The target was the bacterial protein bS6, a component of the small ribosomal subunit. Its binding site lay mainly on a face of beta strands and their adjoining loops, where hydrophobic side chains were interspersed with charged ones. The starting design, an 86-residue minibinder, met this surface chiefly through its second and fifth helices.

Target sequence: MLTEYEMVTLFHPRLDEEGVEQVSQWLQDRIASLGGEDITVIPWGRRKLAYPIQKQLEATYIQIDFKLDGSRVAELTRAMRIHEDIMRQLVVRKQDL

Starting binder sequence: MEEEFREIITKIKEKVGDDPLGQWIARRLQQYRKFASEIAELIAKVPTGPKEEFKEALKKYEDEDEEEIEELAELFAELARILNAQ

Structure prediction before any mutation:
């Protein structure tokens, strides 16, 4: 049974537009490989950070909404944590407000 | 009460200002209304500890969904980092 998730990711600012697309595609492919569905990418653009992350003062923000088996979410976030161009991610189950 | 929780969320949005991650966190916190007291304490005190400190504060809810507690703790930790940077 698939659960709906909303995730915000912060990509390292060294990535140009092509690099952002490549990492975004890698992330989408990883979600799909884990059985994920209904993947929607919502770019927020390059934005200033509230505080330095990896000595950077800005990041490229990408929101990704998707459906995935909850038992597979840790596998996804683990792969993201070791990716050198993904500085941060937050993911929550999407609930009705 | 529902109105009181909306005021808490509004206060958080004011405190994080234009920071887009902070604004996203504030919107997602709305789904965690049952933890309104802990959320209010965060904005009043702004702890500086790691995620584990937030999980410790939430241990009194041991019967609650463990995944939900983990999600909330991660949101708290990031929100605290944003607020401490202000």
């Amino acid at each position: 049974m698939l659960t709906e998730y909303e995730m915000v990711t912060l990509f390292h600012p060294r990535l140009d537009e092509e690099g952002v697309e490549q990492v975004s595609q890698w992330l989408q492919d990883r979600i799909a490989s884990l059985g994920g569905e209904d993947i929607t990418v919502i770019p927020w653009g390059r934005r200033k950070l509230a505080y330095p992350i990896q000595k950077q003062l800005e990041a490229t923000y990408i929101q990704i909404d998707f459906k995935l088996d909850g038992s597979r979410v840790a596998e996804l976030t683990r792969a993201m944590r070791i990716h050198e161009d993904i500085m941060r991610q937050l993911v929550v189950r999407k609930q009705d407000l | 009460m529902e109105e009181e929780f909306r005021e808490i969320i509004t206060k958080i949005k004011e405190k994080v200002g234009d920071d887009p991650l902070g604004q996203w966190i504030a919107r997602r916190l709305q789904q965690y209304r049952k933890f309104a007291s802990e959320i209010a304490e965060l904005i009043a005190k702004v702890p500086t500890g790691p995620k584990e400190e937030f999980k410790e504060a939430l241990k009194k809810y041991e019967d609650e969904d463990e995944e939900e507690i983990e999600e909330l703790a991660e949101l708290f930790a990031e929100l605290a980092r944003i607020l401490n940077a202000q």

All structures and binding outcomes described here were computational predictions, and none was measured. Each variant was built on the running best and compared with it.

## Variant 1

The binder was changed from glutamate 67 to aspartate, glutamate 74 to aspartate and arginine 81 to lysine, all in helix 5. On the target, Glu67 had bonded to Tyr5 and Arg93, Glu74 had grazed Leu90, and Arg81 had hydrogen-bonded to Tyr51 near the like-charged Arg88.

Together these replacements improved predicted binding, and all were carried forward. Asp67 gave up its bonds, but Asp74 formed a salt bridge with target Arg88, while Lys81 rested on Tyr51 without crowding that arginine. Better charge pairing around Arg88 may explain the gain.

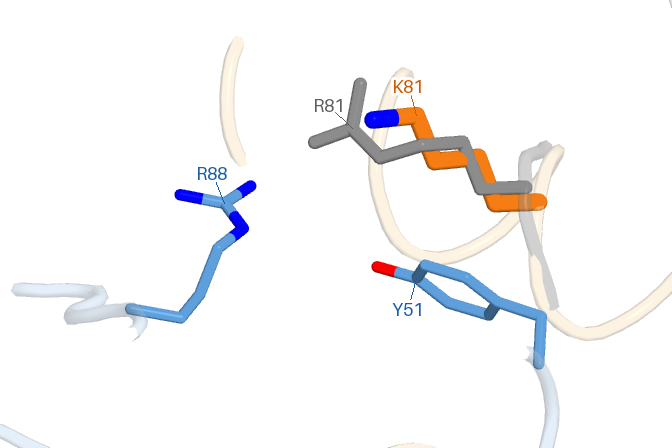
Arginine 81 to lysine beside target Tyr51 and Arg88, with the old side chain gray, the new one orange and target residues blue. These views use one predicted model apiece and draw its polar contacts as dashes; the discussion ignores those that don't recur across predictions.

## Variant 2

The replacements were tryptophan 24 to tyrosine, glutamate 41 to alanine and aspartate 74 to glutamine. Binder Trp24, in helix 2, had hydrogen-bonded to target Glu6 and covered Val8, Trp44, Leu90 and Val92. Glu41 lay off the interface, and Asp74 had paired with target Arg88.

Predicted affinity was lower than for the running best. Tyr24 kept the hydrogen bond but no longer reached target Leu90 or Val92, and Gln74 traded the salt bridge for a backbone bond to Val91. Either the smaller ring or the lost charge could have been responsible.

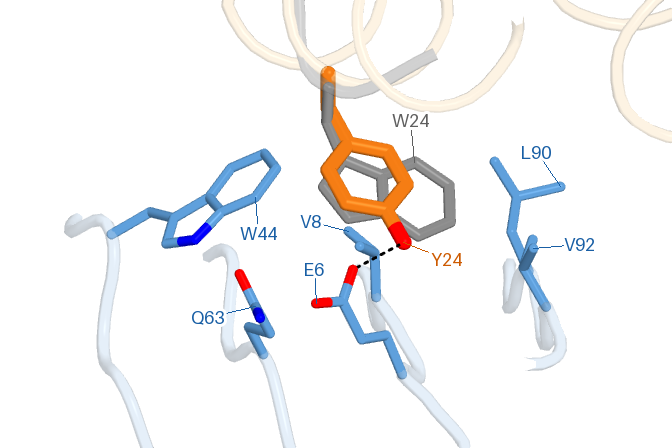
Tryptophan 24 to tyrosine among target Glu6, Val8, Trp44, Leu90 and Val92.

## Variant 3

This variant changed aspartate 65 to asparagine and alanine 85 to arginine. Binder Asp65, in a loop, had formed a salt bridge with target Arg93, while Ala85, at the end of helix 5, had brushed Ala50 and Tyr51.

The model expected binding to fall sharply. Neither new residue held a steady contact, and the binder shifted, pulling its Leu21 off target Val8. A long cation may have been unwelcome near the target's basic Arg47 and Lys48, although the lost bridge could also have mattered.

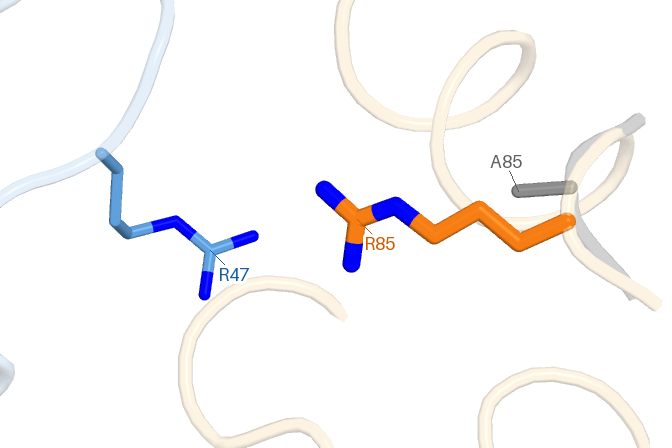
Alanine 85 to arginine near target Arg47, with the old binder superposed on the new pose.

## Variant 4

Here the binder went from tryptophan 24 to phenylalanine and glutamate 71 to tyrosine. Trp24 had combined broad packing with its bond to target Glu6. Glu71, in helix 5, had touched target Val92 and held Arg93 by both side chain and backbone.

Predicted affinity came out behind the running best. Phe24, which has no hydrogen-bond donor in its ring, lost target Glu6 and Leu90. Tyr71 lay against target Tyr5, Val73, Val91 and Arg93, but any benefit was apparently outweighed by the bonds and packing surrendered.

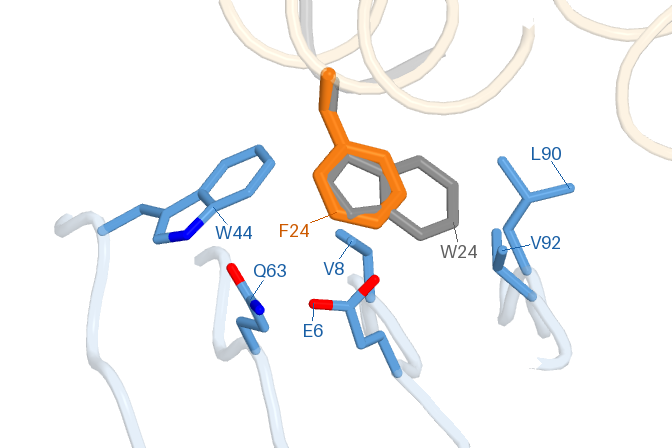
Tryptophan 24 to phenylalanine among target Glu6, Val8, Trp44, Leu90 and Val92.

## Variant 5

The replacements were glutamine 31 to tryptophan, leucine 75 to glutamine and isoleucine 82 to methionine. Binder Gln31 had hydrogen-bonded to the backbone of target Arg93 and Gln95, while Leu75 had rested on Val92 and Ile82 on Ala50.

The variant was predicted to bind far more loosely, and no reliable complex emerged from which to read contacts. Removing an amide suited to backbone bonding and placing a polar group against a valine were both plausible costs.

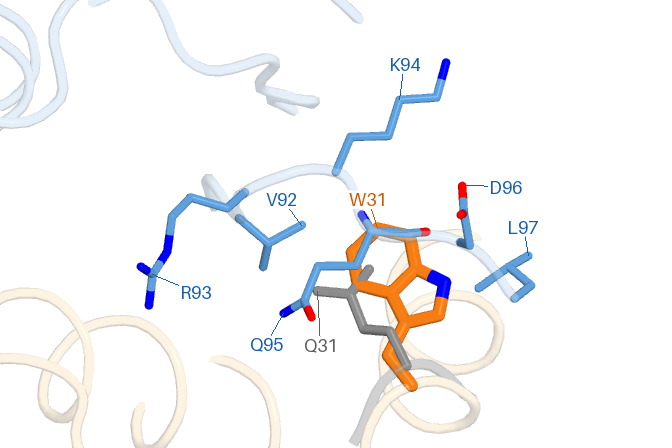
Glutamine 31 to tryptophan, placed on the earlier pose beside target Arg93 and Gln95.

## Variant 6

Helix 2 was changed from leucine 21 to phenylalanine, isoleucine 25 to valine and arginine 28 to isoleucine. On the target, Leu21 had touched Val8 and Leu90, Ile25 had touched Leu90, and Arg28 had paired with Glu6 while lying along Val92 and Leu97.

The predicted interaction suffered badly. Phe21 added contacts with target Trp44 and Tyr61, but Val25 fell short of the surface and Ile28 retained only Val92. Extra aromatic packing seemingly could not repay the lost reach and charge.

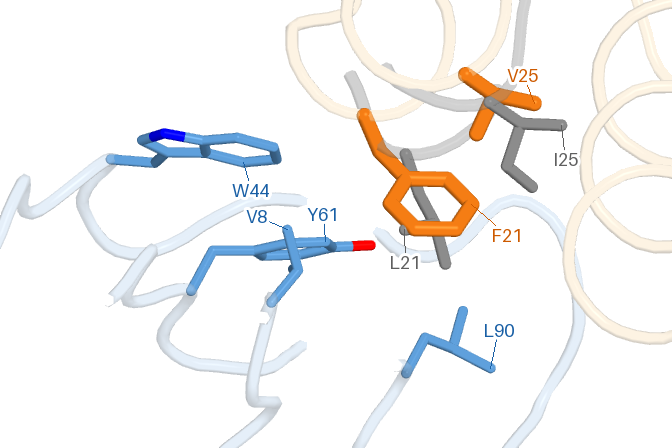
Leucine 21 to phenylalanine and isoleucine 25 to valine near target Val8, Trp44, Tyr61 and Leu90.

## Variant 7

This variant carried leucine 21 to valine, glutamate 68 to isoleucine and glutamate 71 to aspartate. Binder Leu21 had sat on target Val8 and Leu90, Glu68 had skimmed Arg93 and Gln95, and Glu71 had formed a salt bridge with Arg93.

The effect was to reduce predicted binding greatly. Val21 touched only target Tyr61, Ile68 contributed little, and Asp71 kept its backbone bond but lost the bridge. The shorter side chains at 21 and 71 probably could not span the same gaps.

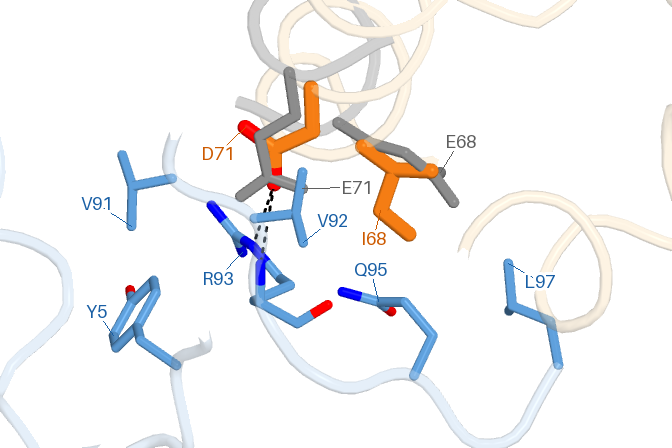
Glutamate 71 to aspartate and glutamate 68 to isoleucine near target Val92, Arg93 and Gln95.

## Variant 8

The replacements were lysine 13 to leucine, in helix 1, and glutamate 62 to lysine, in a loop. Neither binder residue had made steady contact with the target.

Predicted affinity was lower. The new residues also stayed clear of the target, yet binder Trp24 lost its bond to target Glu6, and binder Arg27 and Arg28 left target Leu97. The contacts did not explain how these distant changes acted.

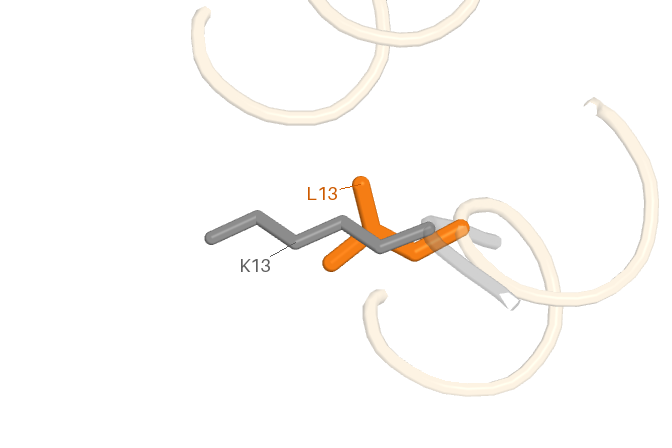
Lysine 13 to leucine, with no target residue near enough to be drawn.

## Variant 9

Helix 5 was changed from glutamate 78 to methionine, lysine 81 to histidine and alanine 85 to glycine. Binder Glu78 had hydrogen-bonded to target Tyr51, paired with Arg88 and touched Leu90. Lys81 had rested on the same tyrosine, which Ala85 only brushed.

Binding was expected to fall steeply. The binder shifted, with Met78 making only glancing contact, Gly85 none, and His81 moving onto target Lys48, Leu49 and Ala50. Methionine could replace neither polar bond, which may have released this end of the helix.

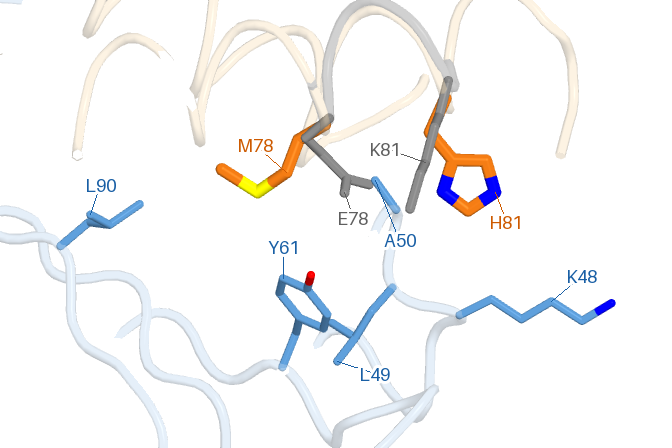
Glutamate 78 to methionine and lysine 81 to histidine near target Lys48, Leu49, Ala50 and Leu90, with the old binder superposed on the new pose.

## Variant 10

The binder went from glutamine 30 to methionine and lysine 81 to arginine. Gln30 had grazed target Leu97, and Lys81 had lain against Tyr51.

Predicted affinity came out far behind the running best. Met30 held no contact, Arg81 sat on target Ala50 near the like-charged Arg47, and binder Trp24 lost its bond to target Glu6. Repulsion may have contributed, but the starting design had held arginine here against Tyr51, so arginine alone was an incomplete explanation.

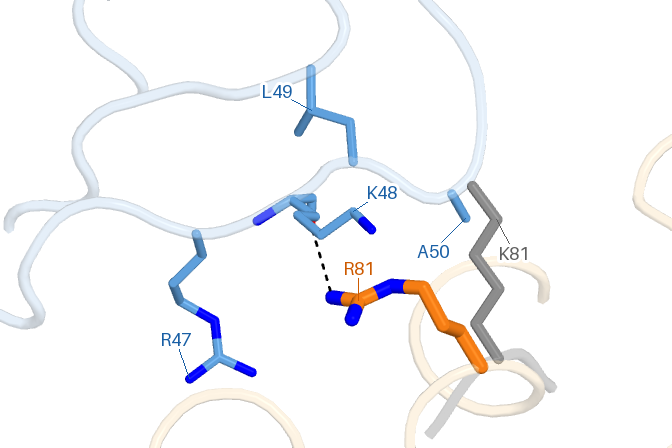
Lysine 81 to arginine near target Arg47 and Ala50, with the old binder superposed on the new pose.

## Variant 11

The replacements were aspartate 65 to proline and glutamate 71 to tyrosine. Both binder acids had formed salt bridges with target Arg93, and Glu71 had also touched Val92.

The variant was predicted to bind more tightly and became the running best, with both replacements retained. Pro65 made no steady contact, while Tyr71 spread across target Tyr5, Val73, Val91 and Val92. Binder Glu68 took over the pairing with target Arg93, although binder Asp74 lost its bridge to Arg88. The ring probably buried more hydrophobic surface, and proline may have stiffened the loop. Since Tyr71 had also appeared in variant 4, its value seemed to depend on the accompanying residues.

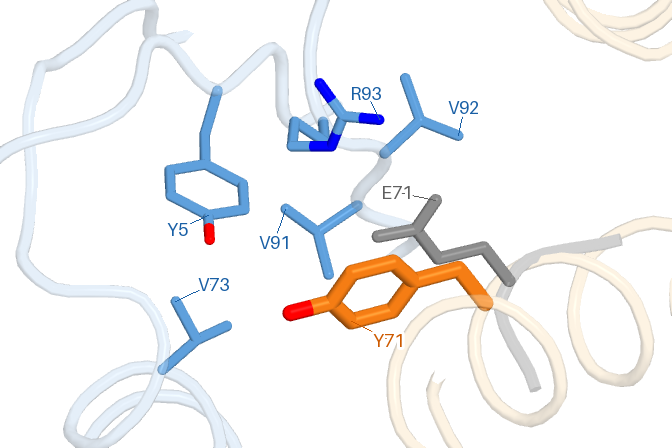
Glutamate 71 to tyrosine among target Tyr5, Val73, Val91, Val92 and Arg93.

## Variant 12

This variant combined tryptophan 24 to tyrosine, aspartate 74 to alanine and glutamate 78 to aspartate. Binder Trp24 had spanned the strands from target Trp44 to Val92, Asp74 had grazed Leu90, and Glu78 had bonded to Tyr51 and Arg88.

The predicted interaction suffered severely, and the model found no dependable arrangement. Shrinking a well-connected side chain on each helix may have weakened both at once.

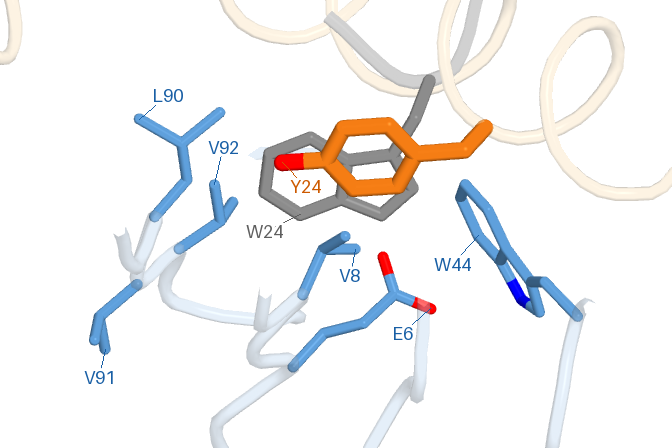
Tryptophan 24 to tyrosine near target Glu6, Val8, Trp44, Leu90 and Val92.

## Variant 13

The replacements were arginine 27 to leucine and tyrosine 71 to glutamate. Binder Arg27 had paired with target Glu6 and touched Leu97, while Tyr71 had covered the patch around Val73 and Val91.

These changes reduced predicted binding. Leu27 merely skimmed target Leu97. Glu71 recovered its bonds to target Arg93, and binder Asp74 its bridge to Arg88, but these apparently did not offset losing the ring's packing and the charge at 27.

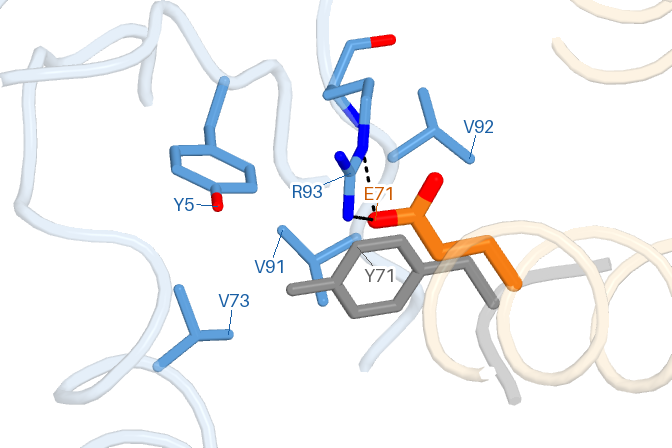
Tyrosine 71 to glutamate among target Tyr5, Val73, Val91, Val92 and Arg93.

## Variant 14

The binder was changed from glutamine 31 to tryptophan, glutamate 68 to alanine and alanine 85 to leucine. Gln31 had bonded to the target backbone at Arg93 and Gln95, Glu68 had paired with Arg93, and Ala85 had brushed Ala50 and Tyr51.

Predicted affinity was much lower. In a shifted pose, Trp31 lay on target Val92 and Gln95 without the backbone bonds, Ala68 made only a faint contact and Leu85 none. Losing both polar links to target Arg93 was a likely cause.

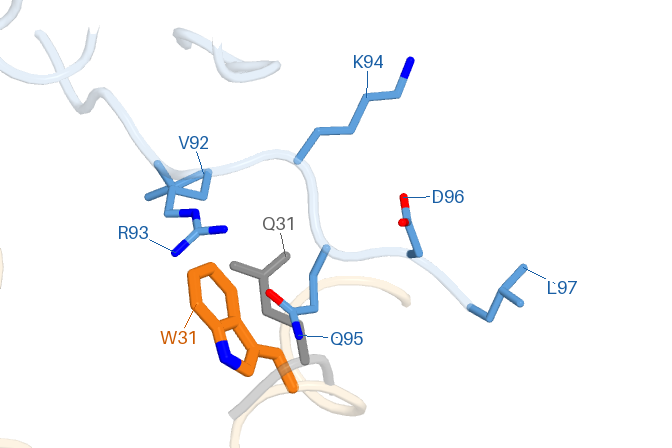
Glutamine 31 to tryptophan near target Val92, Arg93 and Gln95.

## Variant 15

The replacements were arginine 28 to lysine, aspartate 67 to histidine and alanine 85 to lysine. Binder Arg28 had paired with target Glu6, touched Val92 and Leu97, and bonded to the Gln95 backbone. Asp67 had grazed target Gly70, and Ala85 had grazed Ala50 and Tyr51.

The model expected a large fall in binding. His67 and Lys85 remained peripheral. Lys28 preserved the salt bridge but lost target Gln95 and Leu97, and binder Gln31 lost its backbone bonds too. Arginine's branched head may have supported a network that charge alone could not.

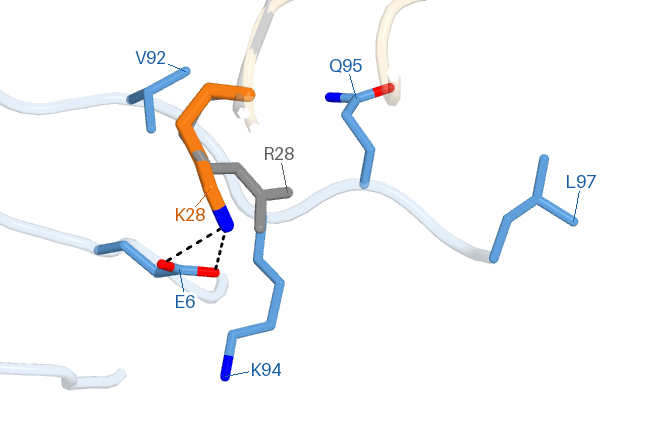
Arginine 28 to lysine near target Glu6, Val92, Gln95 and Leu97.

## Variant 16

This variant changed glutamate 68 to glutamine and aspartate 74 to tryptophan. Binder Glu68 had paired with target Arg93, and Asp74 had only skimmed Leu90.

Predicted affinity came out far behind. Gln68 lost contact, while Trp74 lay against target Leu10, Tyr51, Tyr61 and Arg88 in a shifted pose that drew binder Leu21 off target Val8. The bulky ring may have gained its contacts at the expense of the established fit.

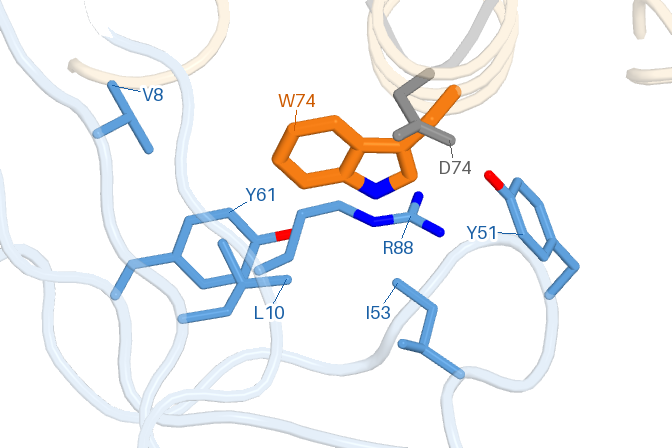
Aspartate 74 to tryptophan near target Leu10, Tyr51, Tyr61 and Arg88, with the old binder superposed on the new pose.

## Variant 17

Helix 5 was changed from glutamate 68 to aspartate, aspartate 74 to asparagine and glutamate 78 to glutamine. On the target, Glu68 had paired with Arg93, Asp74 had grazed Leu90, and Glu78 had bonded to Arg88 and Tyr51.

The variant was predicted to bind much more loosely, with no trustworthy pose. Shortening one acid and neutralizing two others plausibly left both target arginines without good partners.

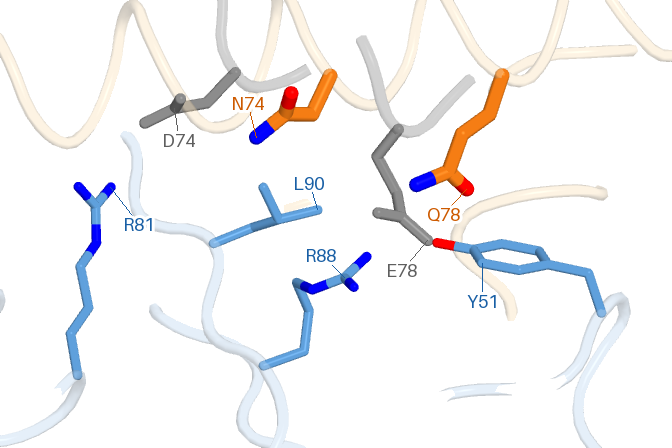
Glutamate 78 to glutamine and aspartate 74 to asparagine, placed on the earlier pose near target Tyr51, Arg88 and Leu90.

## Variant 18

The replacements were aspartate 74 to asparagine and lysine 81 to arginine. Binder Asp74 had lightly touched target Leu90, and Lys81 had rested on Tyr51 near Arg88.

The predicted interaction was essentially unaffected, and the running best was kept. Asn74 remained peripheral, while Arg81 added a hydrogen bond to target Tyr51 but still faced Arg88. This suggested that the charge at 74 was dispensable here and that position 81 could accept either basic residue.

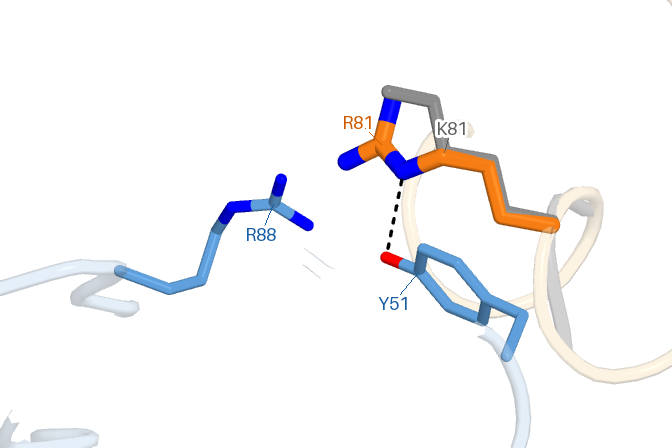
Lysine 81 to arginine beside target Tyr51 and Arg88.

## Variant 19

The binder went from leucine 21 to phenylalanine, tryptophan 24 to tyrosine and alanine 85 to valine. Leu21 and Trp24 had shared target Val8 and Leu90, Trp24 had also bonded to Glu6, and Ala85 had brushed Ala50 and Tyr51.

The effect was to reduce predicted binding greatly, leaving no credible pose. Reshaping two neighbours in the hydrophobic centre may have spoiled their joint fit, though a role for Val85 could not be excluded.

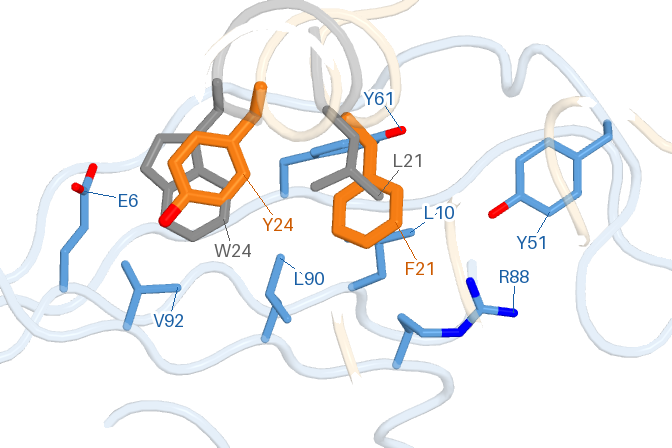
Tryptophan 24 to tyrosine and leucine 21 to phenylalanine near target Glu6, Leu10, Tyr61, Leu90 and Val92.

## The resulting design

Variant 11 was the best design overall, with a confidently modelled interface and stronger predicted binding than the start. It carried Pro65, Asp67, Tyr71, Asp74 and Lys81.

Final binder sequence: MEEEFREIITKIKEKVGDDPLGQWIARRLQQYRKFASEIAELIAKVPTGPKEEFKEALKKYEDEPEDEIEYLADLFAELAKILNAQ

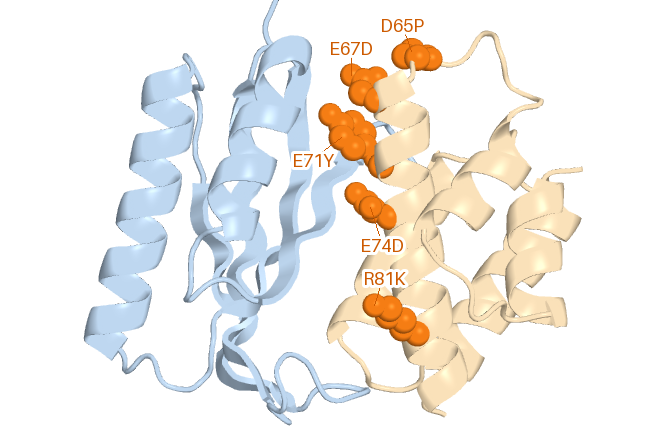
The final complex, with the target pale blue, the binder pale orange and side chains that differ from the start as orange spheres.

Because replacements always came in groups, preferences at single positions remained inferences. The predictions favored a close hydrophobic fit over target Val8, Trp44, Leu90 and Val92, supplied by binder Pro20, Leu21, Trp24, Ile25 and Leu75. Tryptophan suited position 24 because it offered both a broad ring and a donor for target Glu6. Binder Tyr71, accompanied by Pro65, extended this packing to target Tyr5, Val73 and Val91.

Around that centre, the predictions favored long, complementary polar side chains: binder Arg27 and Arg28 for target Glu6, Gln31 for the backbone of target Arg93 and Gln95, Glu68 for target Arg93, and Glu78 for target Tyr51 and Arg88. Binder position 81 could take lysine or arginine, and position 74 aspartate or asparagine. They disfavored variants that reshaped Leu21 or Trp24, shortened or neutralized the bridging residues, placed tryptophan at 31 or 74, or replaced the small Ala85.